Tuning a minibinder against a ribosomal protein acetyltransferase

The target, bacterial [ribosomal protein bS18]-alanine N-acetyltransferase: MGPPSLTILPAGPEDLDEILRIEEASFPEPWTRGLFLSEIGKSPPTLFVARKELGAPIVGYLCFWTLAEEIHLLNLAVPPFFRKQGVGRLLMHFLLDAARKQGISRVLLEVRPSNKAALTLYQSLGFKTLYTRPSYYPPHNEEAWVMEWQP

The starting binder, 66 residues long: MIRRVEADEVKDRFELVQLFAKNPKLKDSKIGLEKDENGRTYVVVEDDGSPDMREVLAEFERRRAA

Modelled complex:
């Protein structure tokens, strides 16, 4: 089976409830409704949703900020039902393609090393660990890895 | 008021942003990044003066000092 094709578009207010359901299902400490609503209002857009086609359920979303020649990936989620179908990789390709078109010199993200699927994905795309930092997330207070991609 | 928190270290940017984004008591959390003309990076927040805001900022400073 070839890679899935996705429609990836800026999030609108009509997407918010679905995003929140995915966020709450994906993370022990979800982002707040107010934070997502604030991101939806930004121009240029910072929050994007992926669907297999217009009108279909959201299969993933990402939020990133551009600052000069850097991109910070702040959130990436794929609902459990749609995991392991290449959605995360397609979202990352969307991000890295945008980075190349904008002349971005590096893309930065954080990942918990226990998130093996995300870590494997990022490493396969050429992200390298810059360093680790303490994290205070229960139950393990697991270190976070800060990773960098350069074109 | 707009508060600019120095964050040249990438780890500090992620730490503070996530502390804000995940705190349900910060209902109107508006947050972003800026660079100044000298290339220094700041996490920029709308500081409402609340005890919850003070607590988040204090926790961030404790974590980066550790």
């Amino acid at each position: 089976m070839g890679p899935p094709s996705l429609t990836i578009l800026p999030a609108g207010p009509e997407d918010l409830d679905e995003i929140l359901r995915i966020e709450e299902a994906s993370f022990p400490e979800p982002w707040t409704r107010g934070l997502f609503l604030s991101e939806i209002g930004k121009s240029p857009p910072t929050l994007f949703v992926a669907r297999k086609e217009l009108g279909a359920p959201i299969v993933g979303y990402l939020c990133f900020w551009t600052l000069a020649e850097e991109i910070h990936l702040l959130n990436l989620a794929v609902p459990p039902f749609f995991r392991k179908q290449g959605v995360g990789r397609l979202l990352m390709h969307f991000l890295l393609d945008a980075a190349r078109k904008q002349g971005i010199s590096r893309v930065l993200l954080e990942v918990r090393p226990s998130n093996k699927a995300a870590l494997t994905l990022y490493q396969s795309l050429g992200f390298k660990t810059l360093y680790t930092r303490p994290s205070y997330y229960p139950p393990h207070n697991e270190e976070a890895w800060v990773m960098e991609w350069q074109p | 008021m707009i508060r600019r928190v120095e964050a040249d270290e990438v780890k500090d940017r992620f730490e503070l942003v996530q502390l804000f984004a995940k705190n349900p008591k910060l209902k109107d959390s508006k947050i972003g990044l800026e660079k100044d003309e000298n290339g220094r990076t700041y996490v920029v927040v709308e500081d409402d003066g609340s005890p919850d805001m003070r607590e988040v900022l204090a926790e961030f400073e404790r974590r980066r000092a550790a």

The site spanned several target strands, with greasy side chains (Trp65, Leu67, Leu74, Leu108, Val146) set among polar ones (Glu70, His72, Glu110, Tyr131, Arg133). The target's Trp31, Leu35 and a loop around Tyr136 bordered it. The binder covered this surface mostly with its first helix, helped by its second strand. Every structure and binding effect here was computed, not measured. Each variant was built on the best design so far, called the parent, and compared with it.

With K11T, F14L and E15S made together in the first helix, binding was likely to be poorer. The binder's Phe14 had lain against the target's His72, Leu74, Leu108, Leu109 and Glu110. Leucine kept the last two and reached Val146, but left the rest. Ser15 lost glutamate's salt bridge to the target's Arg133, while Thr11 stayed against Tyr131. Either loss could have mattered.

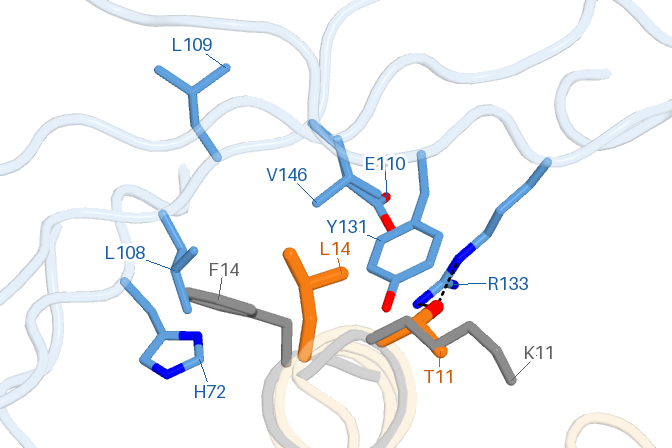
F14L and K11T by the target's His72, Leu108, Glu110 and Tyr131, with old side chains in gray, new ones in orange and target residues in blue. These views use one predicted model apiece and draw its polar contacts as dashes; the text counts only contacts that most of the models share.

F14S alone presumably made the binder inferior to the parent. Serine only grazed the target surface that the phenyl ring had covered. The binder's Gln18 picked up the target's Glu110, but that apparently could not make up for the missing bulk.

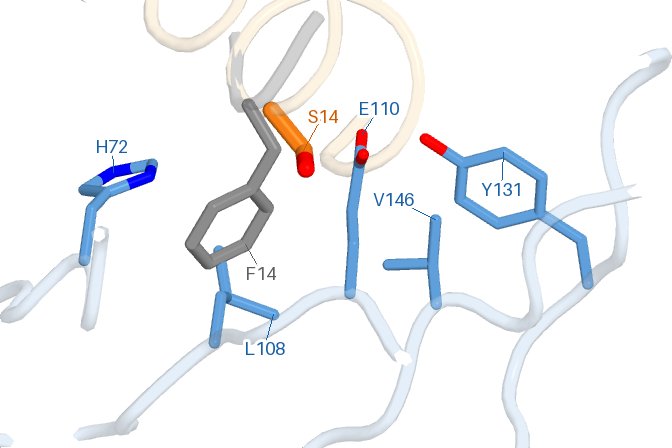
F14S near the target's His72, Leu108, Glu110 and Val146.

The predicted consequence of F14Y, E15R and S29V was weakened binding. Tyr14 hydrogen-bonded to the target's Glu110 but left His72 and Leu108. Arg15 replaced an acid that had paired with the target's Arg133, and found no lasting partner, plausibly because like charges repel. Val29, in a loop, also had none.

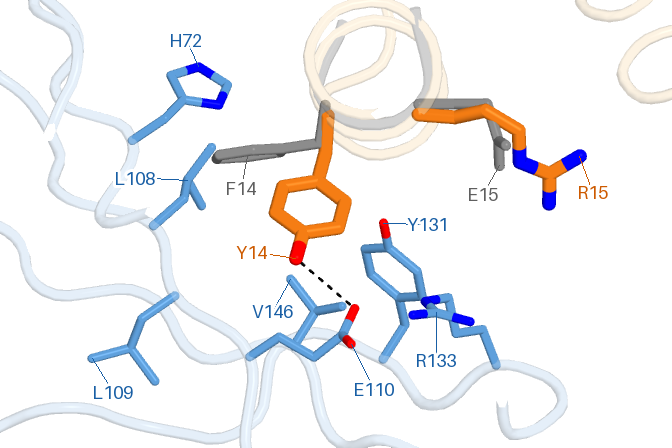
F14Y and E15R with the target's His72, Leu108, Glu110 and Arg133.

Given E15Q, A21Y and K35L, the model expected greatly diminished binding. No reliable pose emerged, leaving only the old contacts as clues. The binder's Ala21, in the first helix, had nestled against the target's Trp31 and Leu35, where tyrosine may have been too large. Glutamine also removed the charge facing the target's Arg133, and the binder's Lys35 had rested on Leu67 and Ala68.

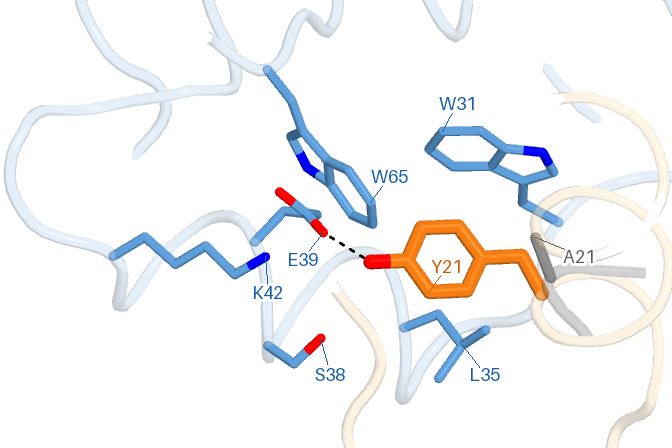
A21Y among the target's Trp31, Leu35, Ser38 and Trp65.

If K11S, K30N and E34M were made, binding was likely to be poorer. Ser11 kept the backbone hydrogen bond to the target's Tyr131 but no longer reached Arg133. The other two positions, in a loop and the second strand, had hardly met the target. The pose shifted and the binder's Ile31 came off the target's Trp65, so the cost may have been indirect.

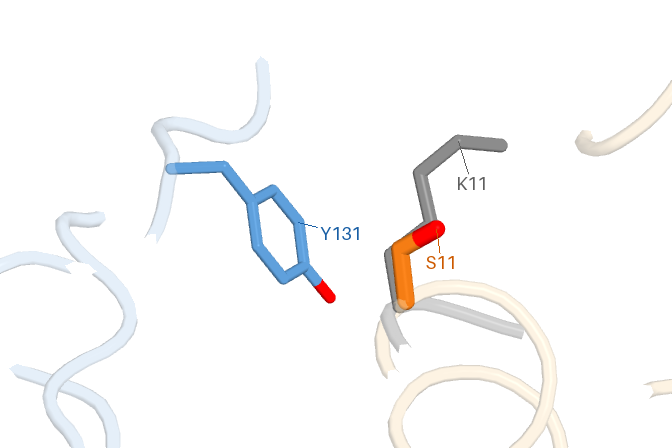
K11S beside the target's Tyr131.

F14K, E15K and S29A presumably left the binder far inferior to the parent. The model could not place it with confidence. Lysine at 14 put a charge where a ring had met the target's leucines, and lysine at 15 reversed the charge facing Arg133, both plausible liabilities. The binder's Ser29 had only brushed the target.

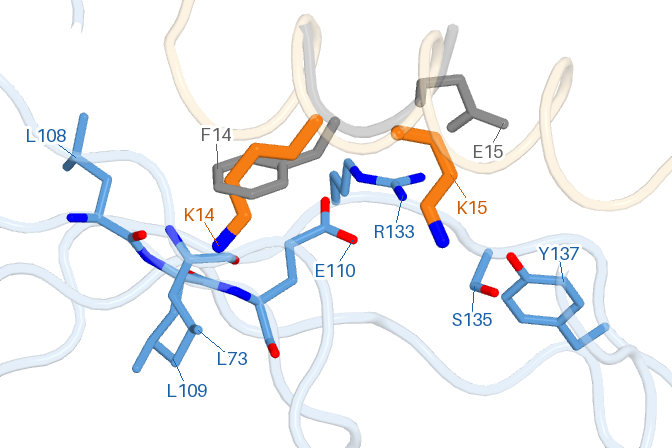
F14K and E15K with the target's Leu108, Glu110 and Arg133.

For K11R, F14Y and I31L, the predicted consequence was preserved binding. This time Tyr14 lay against the target's His72, Leu108, Arg133 and Val146 while hydrogen-bonding to Glu110. Arg11 still leaned on the target's Tyr131. Leu31, in the second strand, loosened isoleucine's hold on the target's Trp65, so gains and losses may have cancelled.

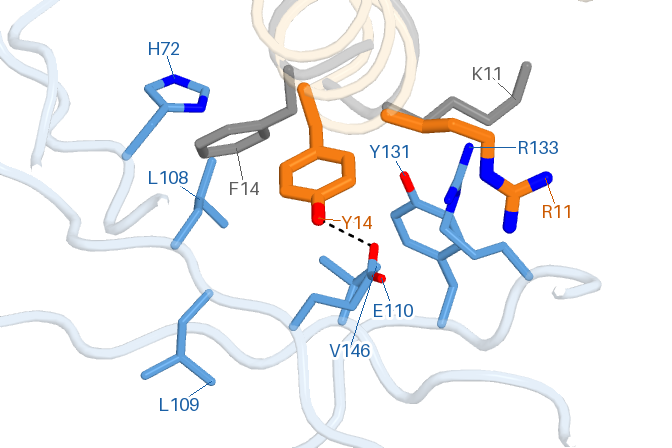
F14Y and K11R with the target's His72, Leu108, Glu110 and Tyr131.

Given F14Y by itself, expected binding was essentially unaltered. The pose moved, and tyrosine sat on the target's Leu108 and Val146, trading some of phenylalanine's packing for a hydrogen bond to Glu110. This suggested that the earlier setback with tyrosine owed more to E15R or S29V.

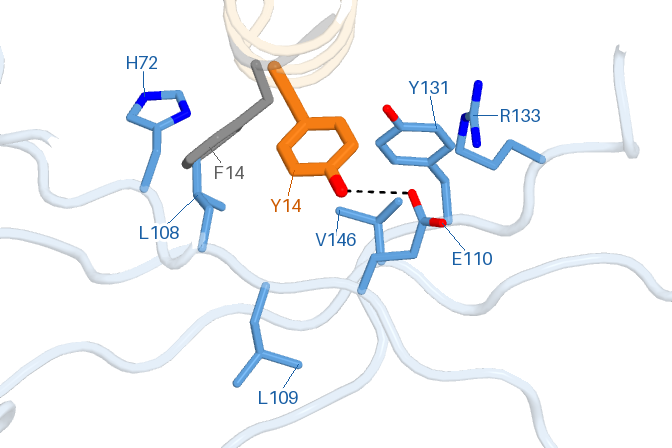
F14Y with the target's Leu108, Glu110 and Val146.

With K22W and A66Q, binding was likely to be better, and this variant became the parent. Lys22, in the first helix, had touched the target's Glu29 and Trp31 while sitting near the like charge of Arg112. Tryptophan removed that charge and lay on Trp31 and Leu35, and the binder's Pro24 settled against the target's Gly34. The terminal Gln66, like alanine before it, merely skimmed the target's Tyr136. The pairing left the credit unassigned.

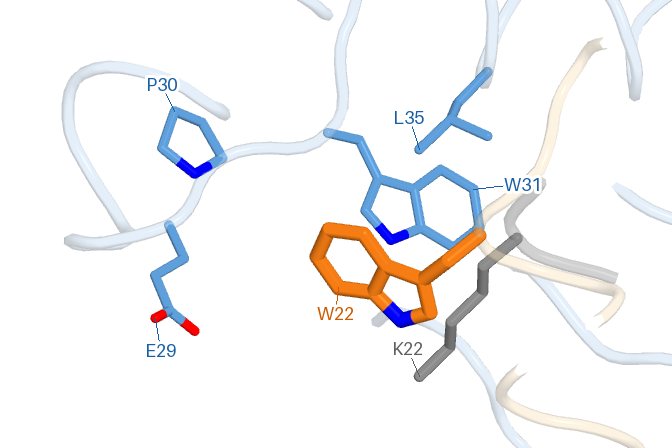
K22W by the target's Glu29, Trp31 and Leu35.

F14H, K30L and L33K presumably made the binder superior to the parent, and all three were carried forward. His14 covered less surface than phenylalanine, but hydrogen-bonded to the target's Glu110 and stayed on Val146. Leu30 gave an idle loop position a greasy contact with the target's Trp65, just as the binder's Ile31 let go of it. On the second strand, Lys33 formed salt bridges with the target's Glu69 and Glu70, which leucine could not do. Any of these might have helped.

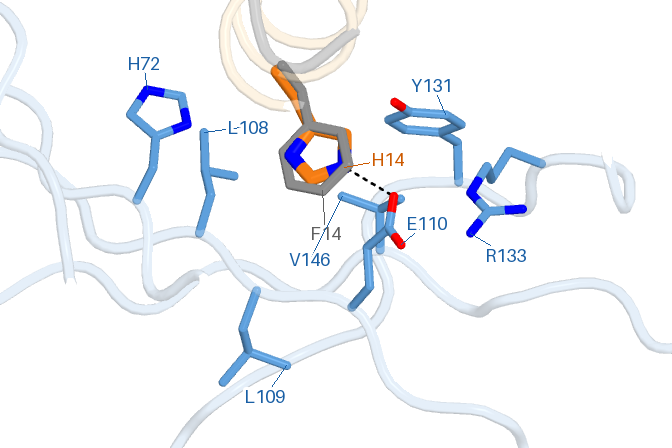
F14H with the target's His72, Leu108, Glu110 and Val146.

The predicted consequence of E15D and E59F was severely weakened binding. No trustworthy pose was found. In this parent, the binder's Glu15 hydrogen-bonded to the target's Tyr131 and Tyr136, and the shorter aspartate may have held its charge awkwardly. Phenylalanine at 59, in the second helix, added bulk where glutamate had just grazed Tyr136. The two effects could not be separated.

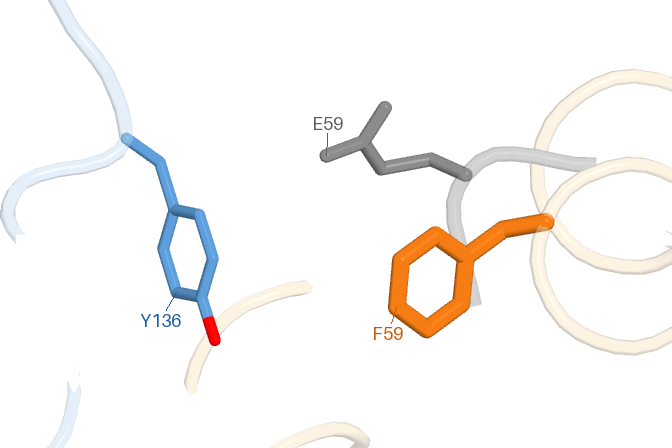
E59F near the target's Tyr136.

Given K33I and E37A, the model expected about the same binding. Ile33 gave up the salt bridges and packed against the target's Leu67 and Ala68, while loop position 37 stayed clear of the target. The binder's Arg63 also gained hydrogen bonds to the target's Tyr137 and Pro138. The salt bridges thus looked replaceable.

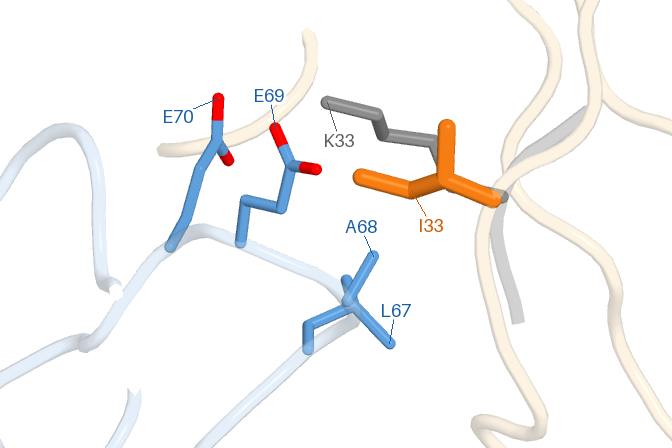
K33I with the target's Leu67, Ala68, Glu69 and Glu70.

If K11E, W22K and P24I were made, binding was likely to be comparable. Glu11 lay on the target's Tyr131 despite the reversed charge, and Ile24 took over proline's loop contacts with Gly34 and Leu35. Lys22 largely withdrew from the target's Trp31 and Leu35, a loss perhaps offset by the binder's His14 gaining a hydrogen bond to the target's His72.

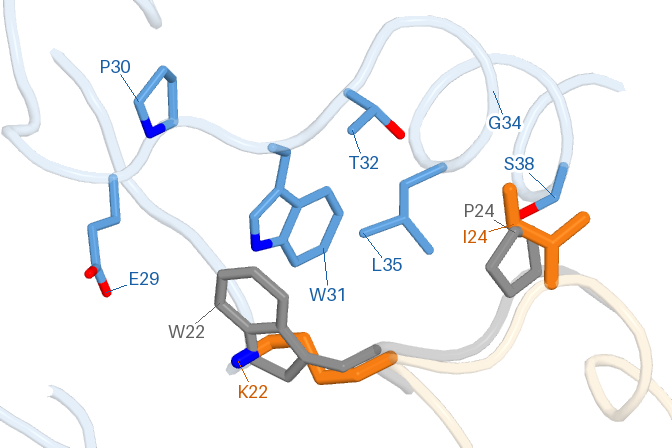
P24I and W22K by the target's Trp31, Gly34 and Leu35.

H14N, Q18K and V43F presumably made the binder much inferior to the parent. It had no dependable pose. The binder's His14 and Gln18, a helical turn apart, had both rested on the target's Glu110. Asparagine removed the ring, and lysine added a charge that might have suited the acid but brought no evident rescue. Phenylalanine on the third strand may have crowded the target's Leu67, which valine had only brushed.

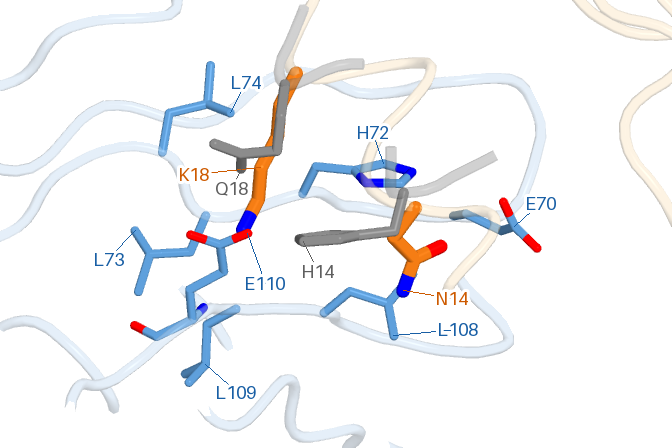
H14N and Q18K with the target's His72, Leu74, Leu108 and Glu110.

For E15L, the predicted consequence was preserved binding. Leucine exchanged the hydrogen bonds to the target's Tyr131 and Tyr136 for packing on Arg133. The binder's His14 moved from the target's Glu110 and Val146 to His72 and Leu108. An acid at 15 was evidently dispensable in this parent.

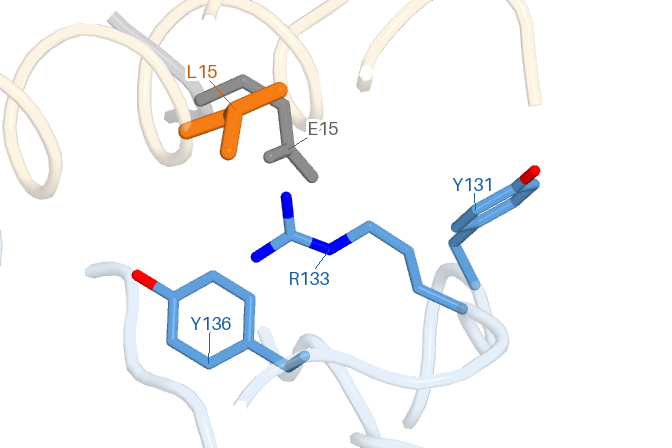
E15L with the target's Tyr131, Arg133 and Tyr136.

Given E9R, K11E and K27G, expected binding was little altered. Loop position 9 had no steady partner with either side chain, and Glu11 again rested on the target's Tyr131. Gly27, also in a loop, lost lysine's contact with the target's Ser38 but kept the hydrogen bond to Lys42, which needed only backbone.

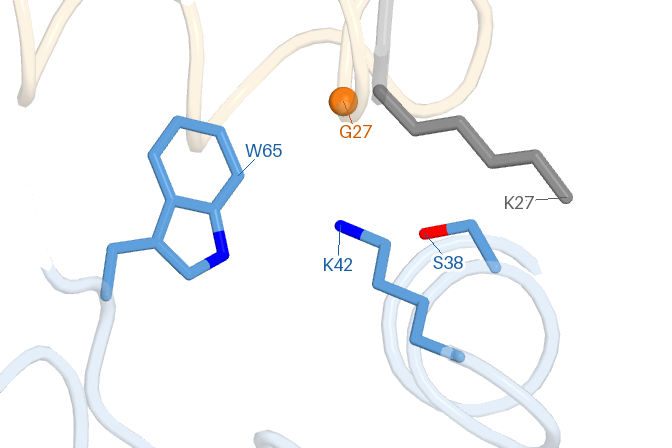
K27G near the target's Ser38, Lys42 and Trp65.

With R13M and R63K, binding was likely to be poorer. Arg13, in the first helix, had formed a salt bridge with the target's Glu70, albeit near the positive Arg106. Neutral methionine scarcely engaged that area. In the second helix, Lys63 failed to keep arginine's packing on the target's Tyr136, perhaps for want of the flat guanidinium group. Either arginine, or both, could have been important.

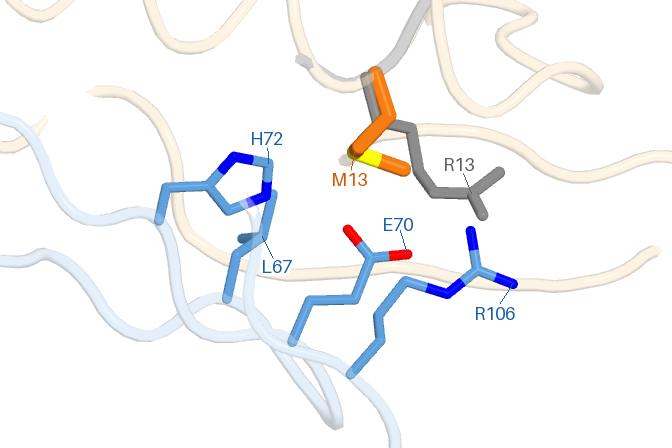
R13M with the target's Leu67, Glu70, His72 and Arg106.

W22K on its own presumably left the binder on par with the parent. Lysine made only glancing contact with the target's Trp31 and Leu35, where tryptophan had packed. The contacts did not explain why this cost so little, and the result cautioned against crediting tryptophan alone for the earlier gain.

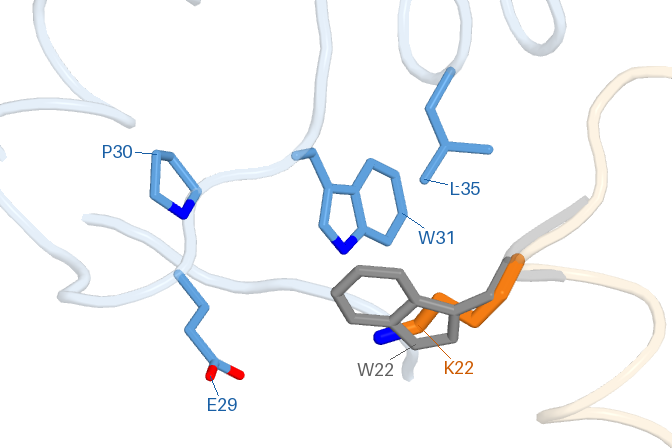
W22K by the target's Glu29, Trp31 and Leu35.

The predicted consequence of F20L was strengthened binding, and the change was kept. Both side chains packed from the first helix onto the target's Trp65, so the local contacts offered little explanation. The smaller leucine may have let the helix seat differently: the binder's Arg13 gained the target's Leu67 and Glu15 packed on Tyr131, although Glu15 also drew near the like charge of Glu110, which the binder's Gln18 left.

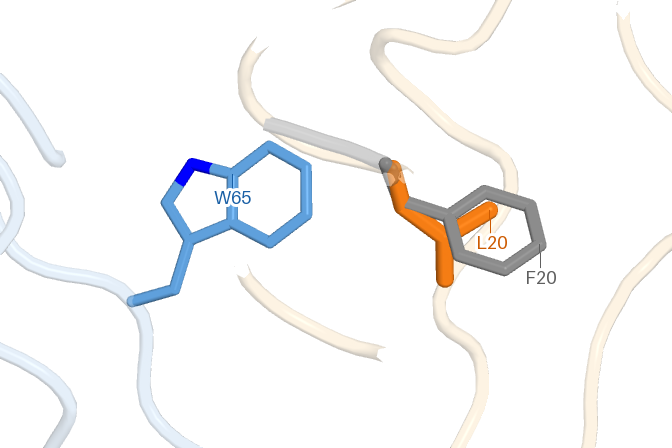
F20L against the target's Trp65.

That variant was the best overall, carrying F14H, F20L, K22W, K30L, L33K and A66Q. It had a confidently modelled interface and was predicted to bind far better than the starting design.

The final binder: MIRRVEADEVKDRHELVQLLAWNPKLKDSLIGKEKDENGRTYVVVEDDGSPDMREVLAEFERRRAQ

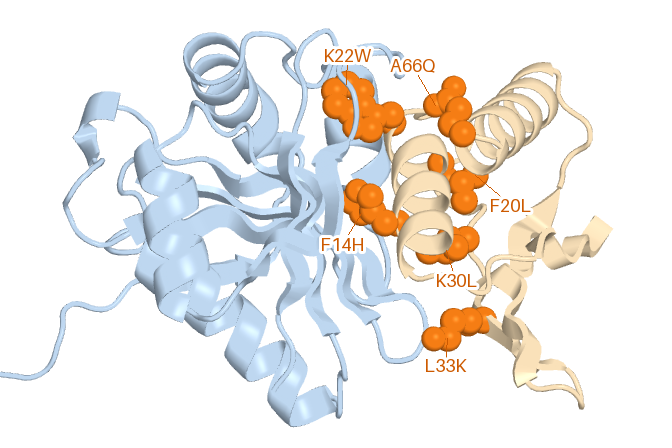
The whole final complex, with the target in pale blue, the binder in pale orange and side chains that differ from the start as orange spheres.

For this target, the predictions favored an interface carried by the binder's first helix. Position 14 did best with a ring near the target's Glu110 and Val146: phenylalanine and tyrosine were comparable, and histidine served in the best design. Leucine beat phenylalanine at 20, joining the binder's Ala21 and Leu30 on the target's Trp65. The binder's Val10, never varied, supplied more nonpolar packing on the target's Leu108 and Leu130. The predictions also favored keeping Arg13 opposite the target's Glu70 and Arg63 against its tyrosine-bearing loop, though these were tested only as a pair.

Other binder positions allowed more choice. Position 11 took lysine, arginine or glutamate, 15 took glutamate or leucine, 22 took tryptophan or lysine, and 33 took lysine or isoleucine. The clearest thing to avoid was shrinking position 14 to serine. The predictions also disfavored variants with other ringless residues at 14, a positive charge at 15, or a large aromatic at 21, 43 or 59, though each of those came bundled with other changes.